Q: The lone tryptophan of the bacterial UPF0223 protein lmo1058 lies in a loop at the site a 92-residue minibinder is modelled against.

The target sequence is: MEYSYPLNPDWTTEEMTIVVQFLEAIERAYEKGIDTLELKEKYRAFKQVVPAKGEEKRIGIDFEKASGYSAYKVMQLVKNATTSKIKMQP

The starting binder is: MEEVFLKVLKVMAQFLVENRGMDLAKFKRKSVDEFMLQTKDLSLKEIKEVLERYIRYLKEQYGKTGSPEEKRKYLEAIEAAIEAFLEVMAAQ

Backbone model:
């Protein structure tokens, strides 16, 4: 499935890379599953780039519109996870 | 290594001109392939420097154009360069 990531041109190259890595982690959570600690680490880095809750929500909504994958639902599952792997259901 | 960086940037800039009429999905895939081709003989450190310079150029072009279609293509080129870089990192 081909879609665009909601990148902000004001981000540095490193910041863009961090955001792409997080969004790819969300994809993995839906597709094959992802290690819980890996996902938490990617989210922590993402929050350093996007500390404002409003911008985080907008990025997540834009990404879900493009991909069908909800970053919000993934992170809700991670928040309460006791397992080593996160795998989302369609 | 300045000469190497300028050569890659020239080729990528030419790529953008030559492919400006291409369908966006095809353009993104070809952009990934082209960046990887032009950087295949470089070290990871050198590829990171090329990536940073290329993205700076793409941001400049993004800022100069008023066309939403052109803006989208520059963002797609940025995304493609980052994806190519992440593929290179994964292969190390």
């Amino acid at each position: 499935m081909e879609y665009s990531y909601p990148l902000n041109p004001d981000w540095t190259t490193e910041e863009m890379t961090i955001v792409v890595q997080f969004l790819e982690a969300i994809e993995r959570a839906y597709e094959k599953g992802i290690d819980t600690l890996e996902l938490k680490e990617k989210y922590r880095a993402f929050k350093q780039v996007v500390p404002a809750k409003g911008e985080e929500k907008r990025i997540g909504i834009d990404f879900e519109k493009a991909s069908g994958y909800s970053a919000y639902k993934v992170m809700q599952l991670v928040k309460n996870a006791t397992t080593s792997k996160i795998k989302m259901q369609p | 290594m300045e000469e190497v960086f300028l050569k890659v940037l020239k080729v990528m800039a030419q790529f953008l001109v030559e492919n400006r009429g291409m369908d966006l999905a095809k353009f993104k895939r070809k952009s990934v392939d082209e960046f990887m081709l032009q950087t295949k003989d470089l070290s990871l450190k050198e590829i990171k420097e090329v990536l940073e310079r290329y993205i700076r150029y793409l941001k400049e072009q993004y800022g100069k154009t008023g066309s939403p279609e052109e803006k989208r293509k520059y963002l797609e080129a940025i995304e493609a360069a980052i994806e190519a870089f992440l593929e290179v990192m994964a292969a190390q």

How should I read the results for its mutants?

A: Every structure and binding effect here is computed, not measured. Each mutant is compared with the parent sequence, meaning the best design so far.

Q: Might R56E be expected to bind more poorly?

A: No; predicted binding is similar. Neither arginine nor glutamate at this helix 3 position keeps a steady hold on the target. Binder Lys28 gains contact with target Met1, but the parent sequence stays.

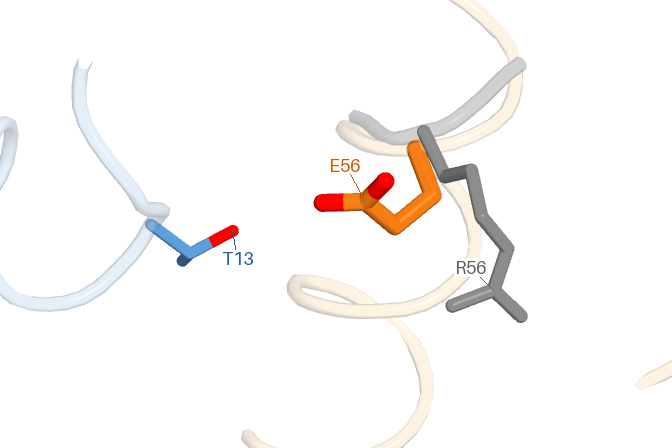
R56E near target Thr13, with the old side chain gray, the new one orange and target residues blue. In every panel, a dashed line is a polar contact in that particular model; only those that persist from model to model count as bonds in the text.

Q: Which way does binding move with I82V?

A: Downward, in the prediction. On helix 4, both side chains rest against target Met16, Thr17 and Val20. Valine is a carbon shorter and probably fills this largely hydrophobic patch less well.

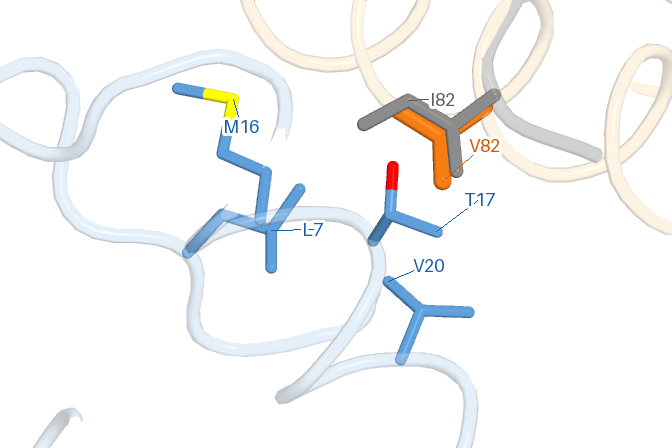
I82V with target Leu7, Met16, Thr17 and Val20.

Q: Is K59R/I82A a favourable change?

A: No, it is predicted to be very unfavourable. In the parent sequence, Lys59 on helix 3 hydrogen-bonds to the backbone of target Trp11, and Ile82 covers the hydrophobic patch. The mutant cannot be placed reliably, so its contacts are unknown and neither edit can be singled out.

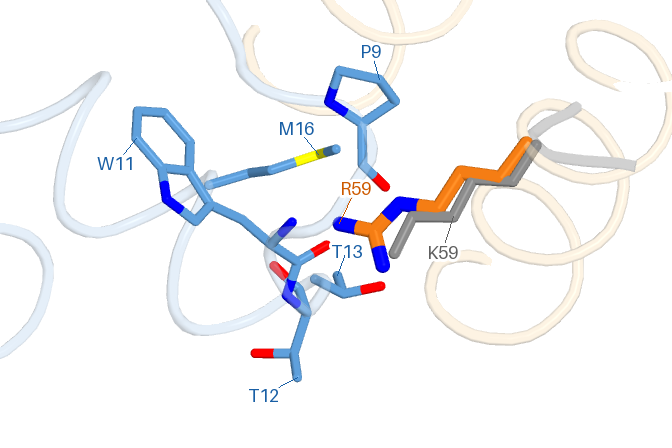
K59R from K59R/I82A, laid onto the earlier pose, with target Pro9, Trp11 and Thr12.

Q: What happens to predicted affinity with K59F/L86K?

A: It falls steeply, and the binding arrangement is uncertain. Phenylalanine cannot make the lysine's hydrogen bond, while L86K puts a charge where helix 4 meets target Thr17, Val20 and Gln21. Either or both could be responsible.

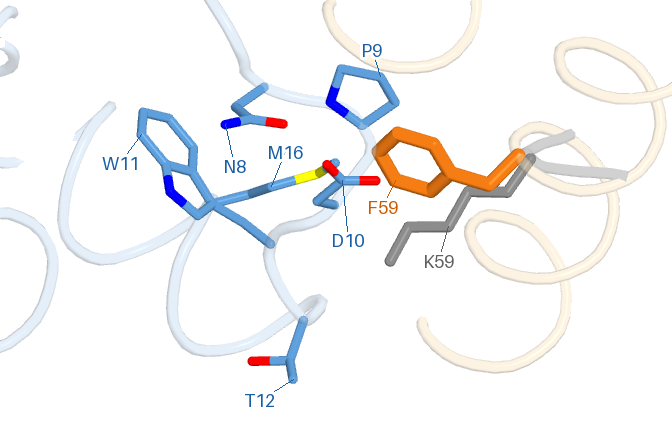
K59F from K59F/L86K, laid onto the earlier pose, with target Pro9, Trp11 and Met16.

Q: I only want edits that improve binding. Does E76N qualify?

A: It qualifies; predicted binding goes up, and this mutant becomes the parent sequence. Asn76 on helix 4 keeps the glutamate's hydrogen bond to target Ser4, though binder Glu79 loses contact with that serine. Shedding a negative charge while keeping the bond may suit a target segment that carries Glu2.

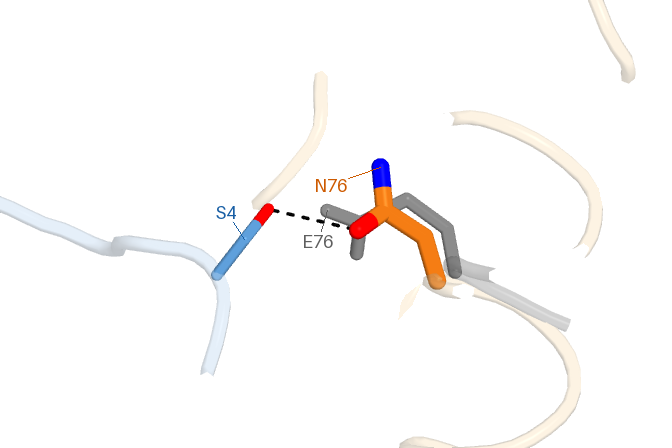
E76N with target Ser4.

Q: Would you expect K59R alone to destabilise the complex?

A: Yes, it is likely to be greatly destabilised. Arginine keeps the bond to the target's Trp11 backbone, adds one to the Pro9 backbone and leans on Thr12, while binder Glu79 regains target Ser4. These added contacts do not explain the loss; perhaps the site accommodates lysine's smaller tip better.

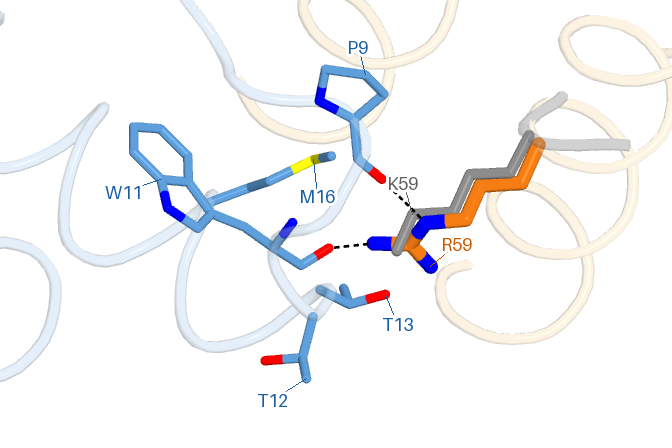
K59R with target Pro9, Trp11 and Thr12.

Q: Might N76L bind more poorly?

A: Yes, poorer binding is expected. Leucine touches target Ser4 but cannot hydrogen-bond to it. Binder Glu79 and Glu83 gain contact with target Ser4 and Tyr5 respectively, which apparently does not make up for the missing polar partner.

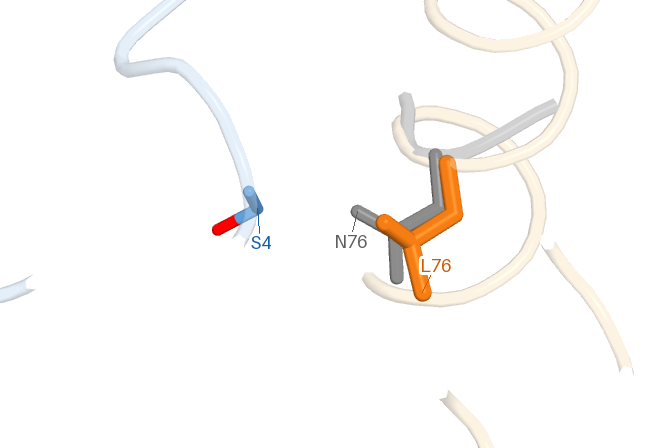
N76L with target Ser4.

Q: In which direction does L24K shift binding?

A: Downward: modelled binding deteriorates. Leu24 on binder helix 2 lies against target Tyr3, whereas lysine meets Ser4. Binder Lys28 loses its hydrogen bond to the Tyr3 backbone and binder Glu79 loses target Leu7, although binder Leu86 gains target Val20. Leucine may help seat the target's N-terminal segment.

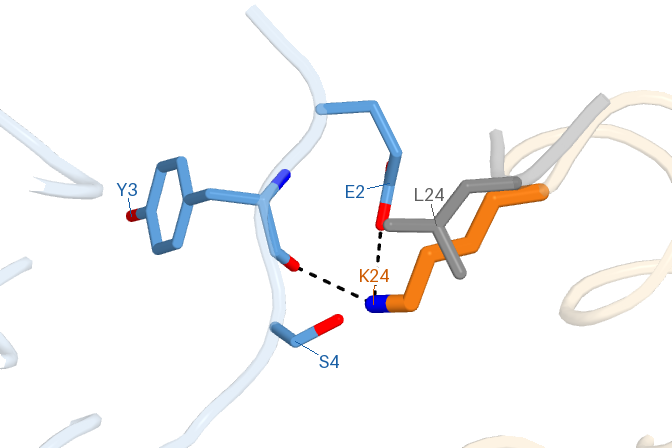
L24K with target Glu2, Tyr3 and Ser4.

Q: Could you say whether L75F is favourable?

A: It is strongly unfavourable, as computed. Leu75 on binder helix 4 sits against target Pro9. Phenylalanine reaches both Pro9 and Leu7, while binder Glu79 loses its contact with that leucine, suggesting that the ring crowds the loop.

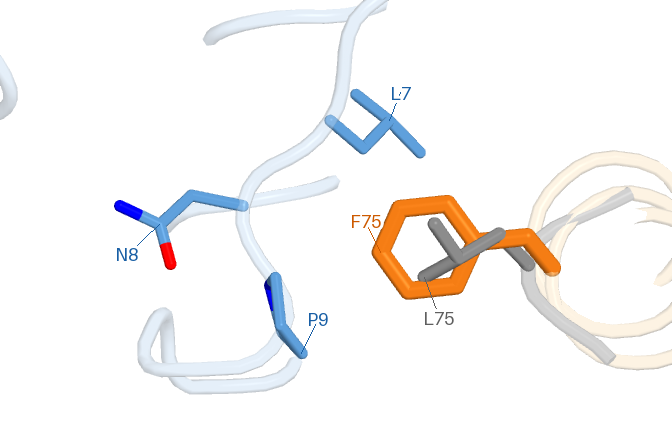
L75F with target Leu7, Asn8 and Pro9.

Q: Describe the change in affinity with E79S.

A: Predicted affinity falls. Glu79 on binder helix 4 hydrogen-bonds to the backbone of target Tyr5 and lies along Tyr5 and Leu7. Serine only grazes them and seems too short to make the bond. Binder Glu83 picks up contact with Tyr5, apparently without compensating.

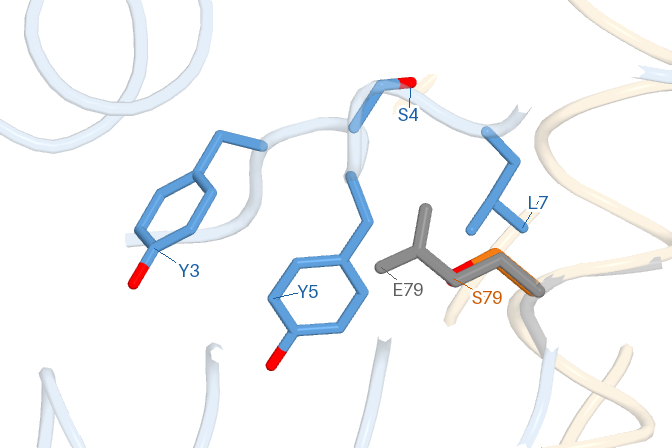
E79S with target Tyr3, Ser4, Tyr5 and Leu7.

Q: Does E79T qualify as an improvement?

A: It doesn't; predicted binding goes down. Threonine still touches target Tyr5 but lacks the backbone bond and the Leu7 contact, again suggesting that reach matters. Binder Lys28 also loses its bond to target Tyr3, and binder Leu75 loses target Pro9.

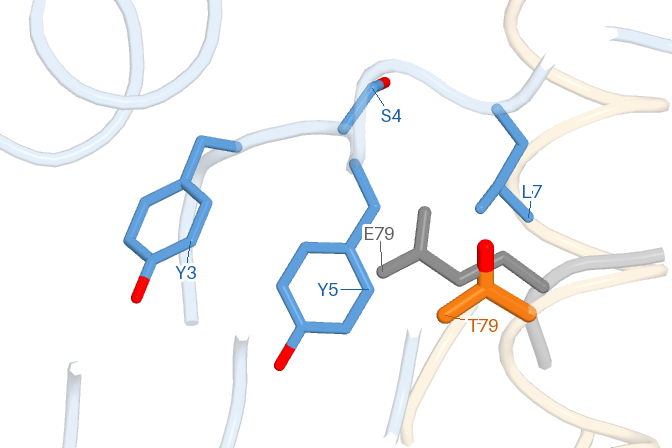
E79T with target Tyr3, Ser4, Tyr5 and Leu7.

Q: Would L75V/E79S destabilise the complex?

A: Yes, severe destabilisation is predicted. Val75 gives up target Pro9 and only brushes Tyr5, while Ser79 again lacks the backbone bond. Binder Glu83 and Leu86 gain target Tyr5 and Val20 respectively. The drop exceeds that for E79S alone, so shortening Leu75 probably adds to the cost.

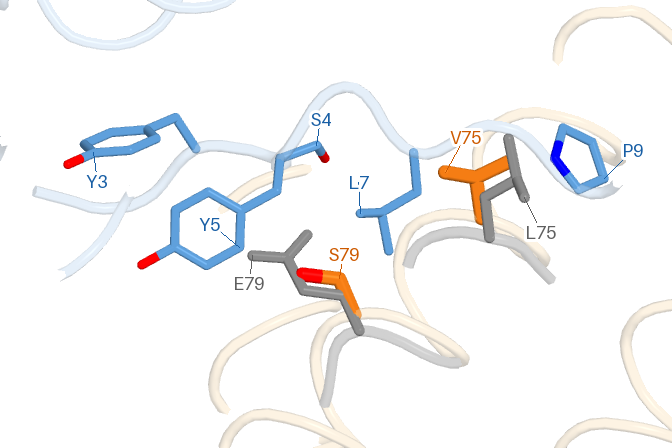
L75V/E79S with target Tyr5, Leu7 and Pro9.

Q: Should I expect poorer binding from M89R?

A: No; it is predicted to bind better and becomes the parent sequence. Met89, near the end of binder helix 4, has no lasting target contact, and arginine only skims target Gln21. So slight a contact explains little, though longer-range attraction to acidic target residues such as Glu24 may contribute.

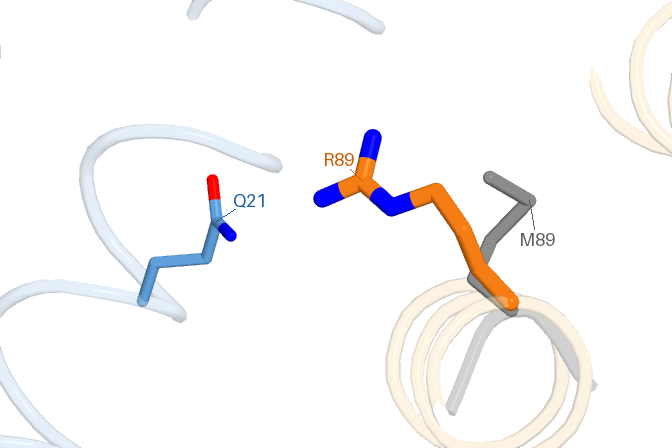
M89R with target Gln21.

Q: Which way does L24F take binding?

A: Downward, by prediction. Phenylalanine spreads over target Glu2, Tyr3 and Ser4, where leucine meets just Tyr3. As with L24K, however, binder Lys28 loses its bond to the Tyr3 backbone, which may matter more than the extra coverage.

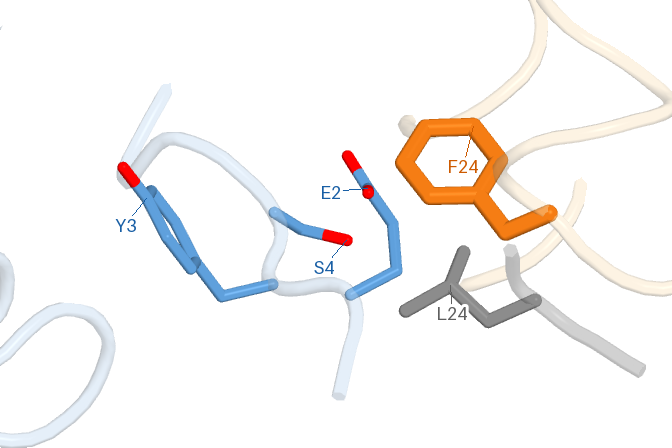
L24F with target Glu2, Tyr3 and Ser4.

Q: Is R89W favourable for binding?

A: No, it is modelled as unfavourable. Tryptophan loses arginine's faint contact with target Gln21 and finds no steady replacement. That fits the idea that charge helps here more than bulk, though the contacts cannot establish it.

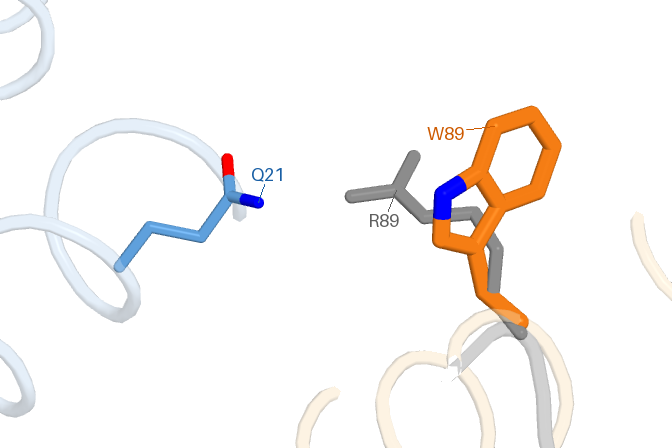
R89W with target Gln21.

Q: How does predicted affinity respond to F5Y/E83K?

A: It rises, and both edits enter the parent sequence. On helix 4, Glu83 sits close to the like-charged target Glu24, whereas Lys83 hydrogen-bonds to target Tyr5 and nestles against Tyr5, Val20 and Glu24. Binder position 5, on helix 1, has no steady target contact before or after. Binder Lys59 gains target Met16, and binder Glu79 loses target Leu7. Relief of repulsion is a plausible cause, but neither edit is tested alone.

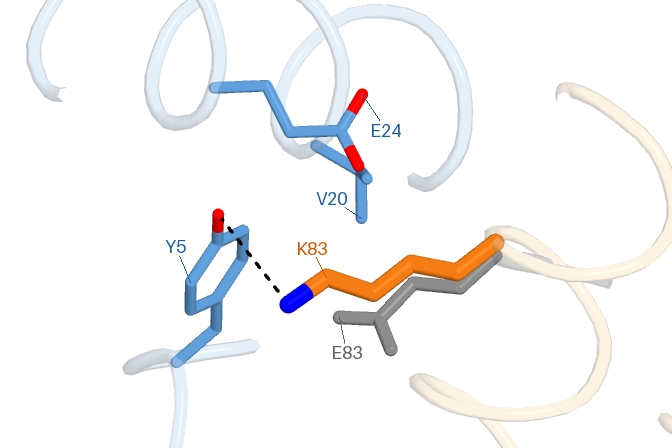
E83K with target Tyr5, Val20 and Glu24.

Q: Which design is best overall?

A: It is F5Y/E76N/E83K/M89R, predicted to bind far better than the start, with a confidently modelled interface.

Its sequence is: MEEVYLKVLKVMAQFLVENRGMDLAKFKRKSVDEFMLQTKDLSLKEIKEVLERYIRYLKEQYGKTGSPEEKRKYLNAIEAAIKAFLEVRAAQ

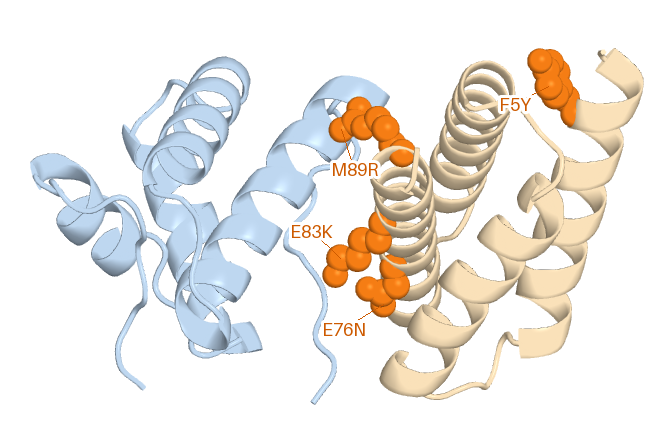
The whole final complex, with the target pale blue, the binder pale orange and side chains that differ from the start as orange spheres.

Q: What does this target want from a binder?

A: The predictions favour closely fitted aliphatic side chains: binder Ile82 and Leu86 on the target helix spanning Met16 to Gln21, Leu75 on target Pro9, and Leu24 on target Tyr3. Around them, they favour hydrogen bonds to the target's loop backbone, from Lys28 to Tyr3, Glu79 to Tyr5 and Lys59 to Trp11. They also prefer neutral, polar Asn76 facing target Ser4, and positive charge at binder position 89 and probably 83, where lysine is seen only alongside F5Y.

They argue against shortening binder positions 79 or 82, placing aromatic rings at 24, 75 or 89, and using lysine at 24, leucine at 76 or even the seemingly conservative arginine at 59. Touching more of this target does not by itself improve predicted binding.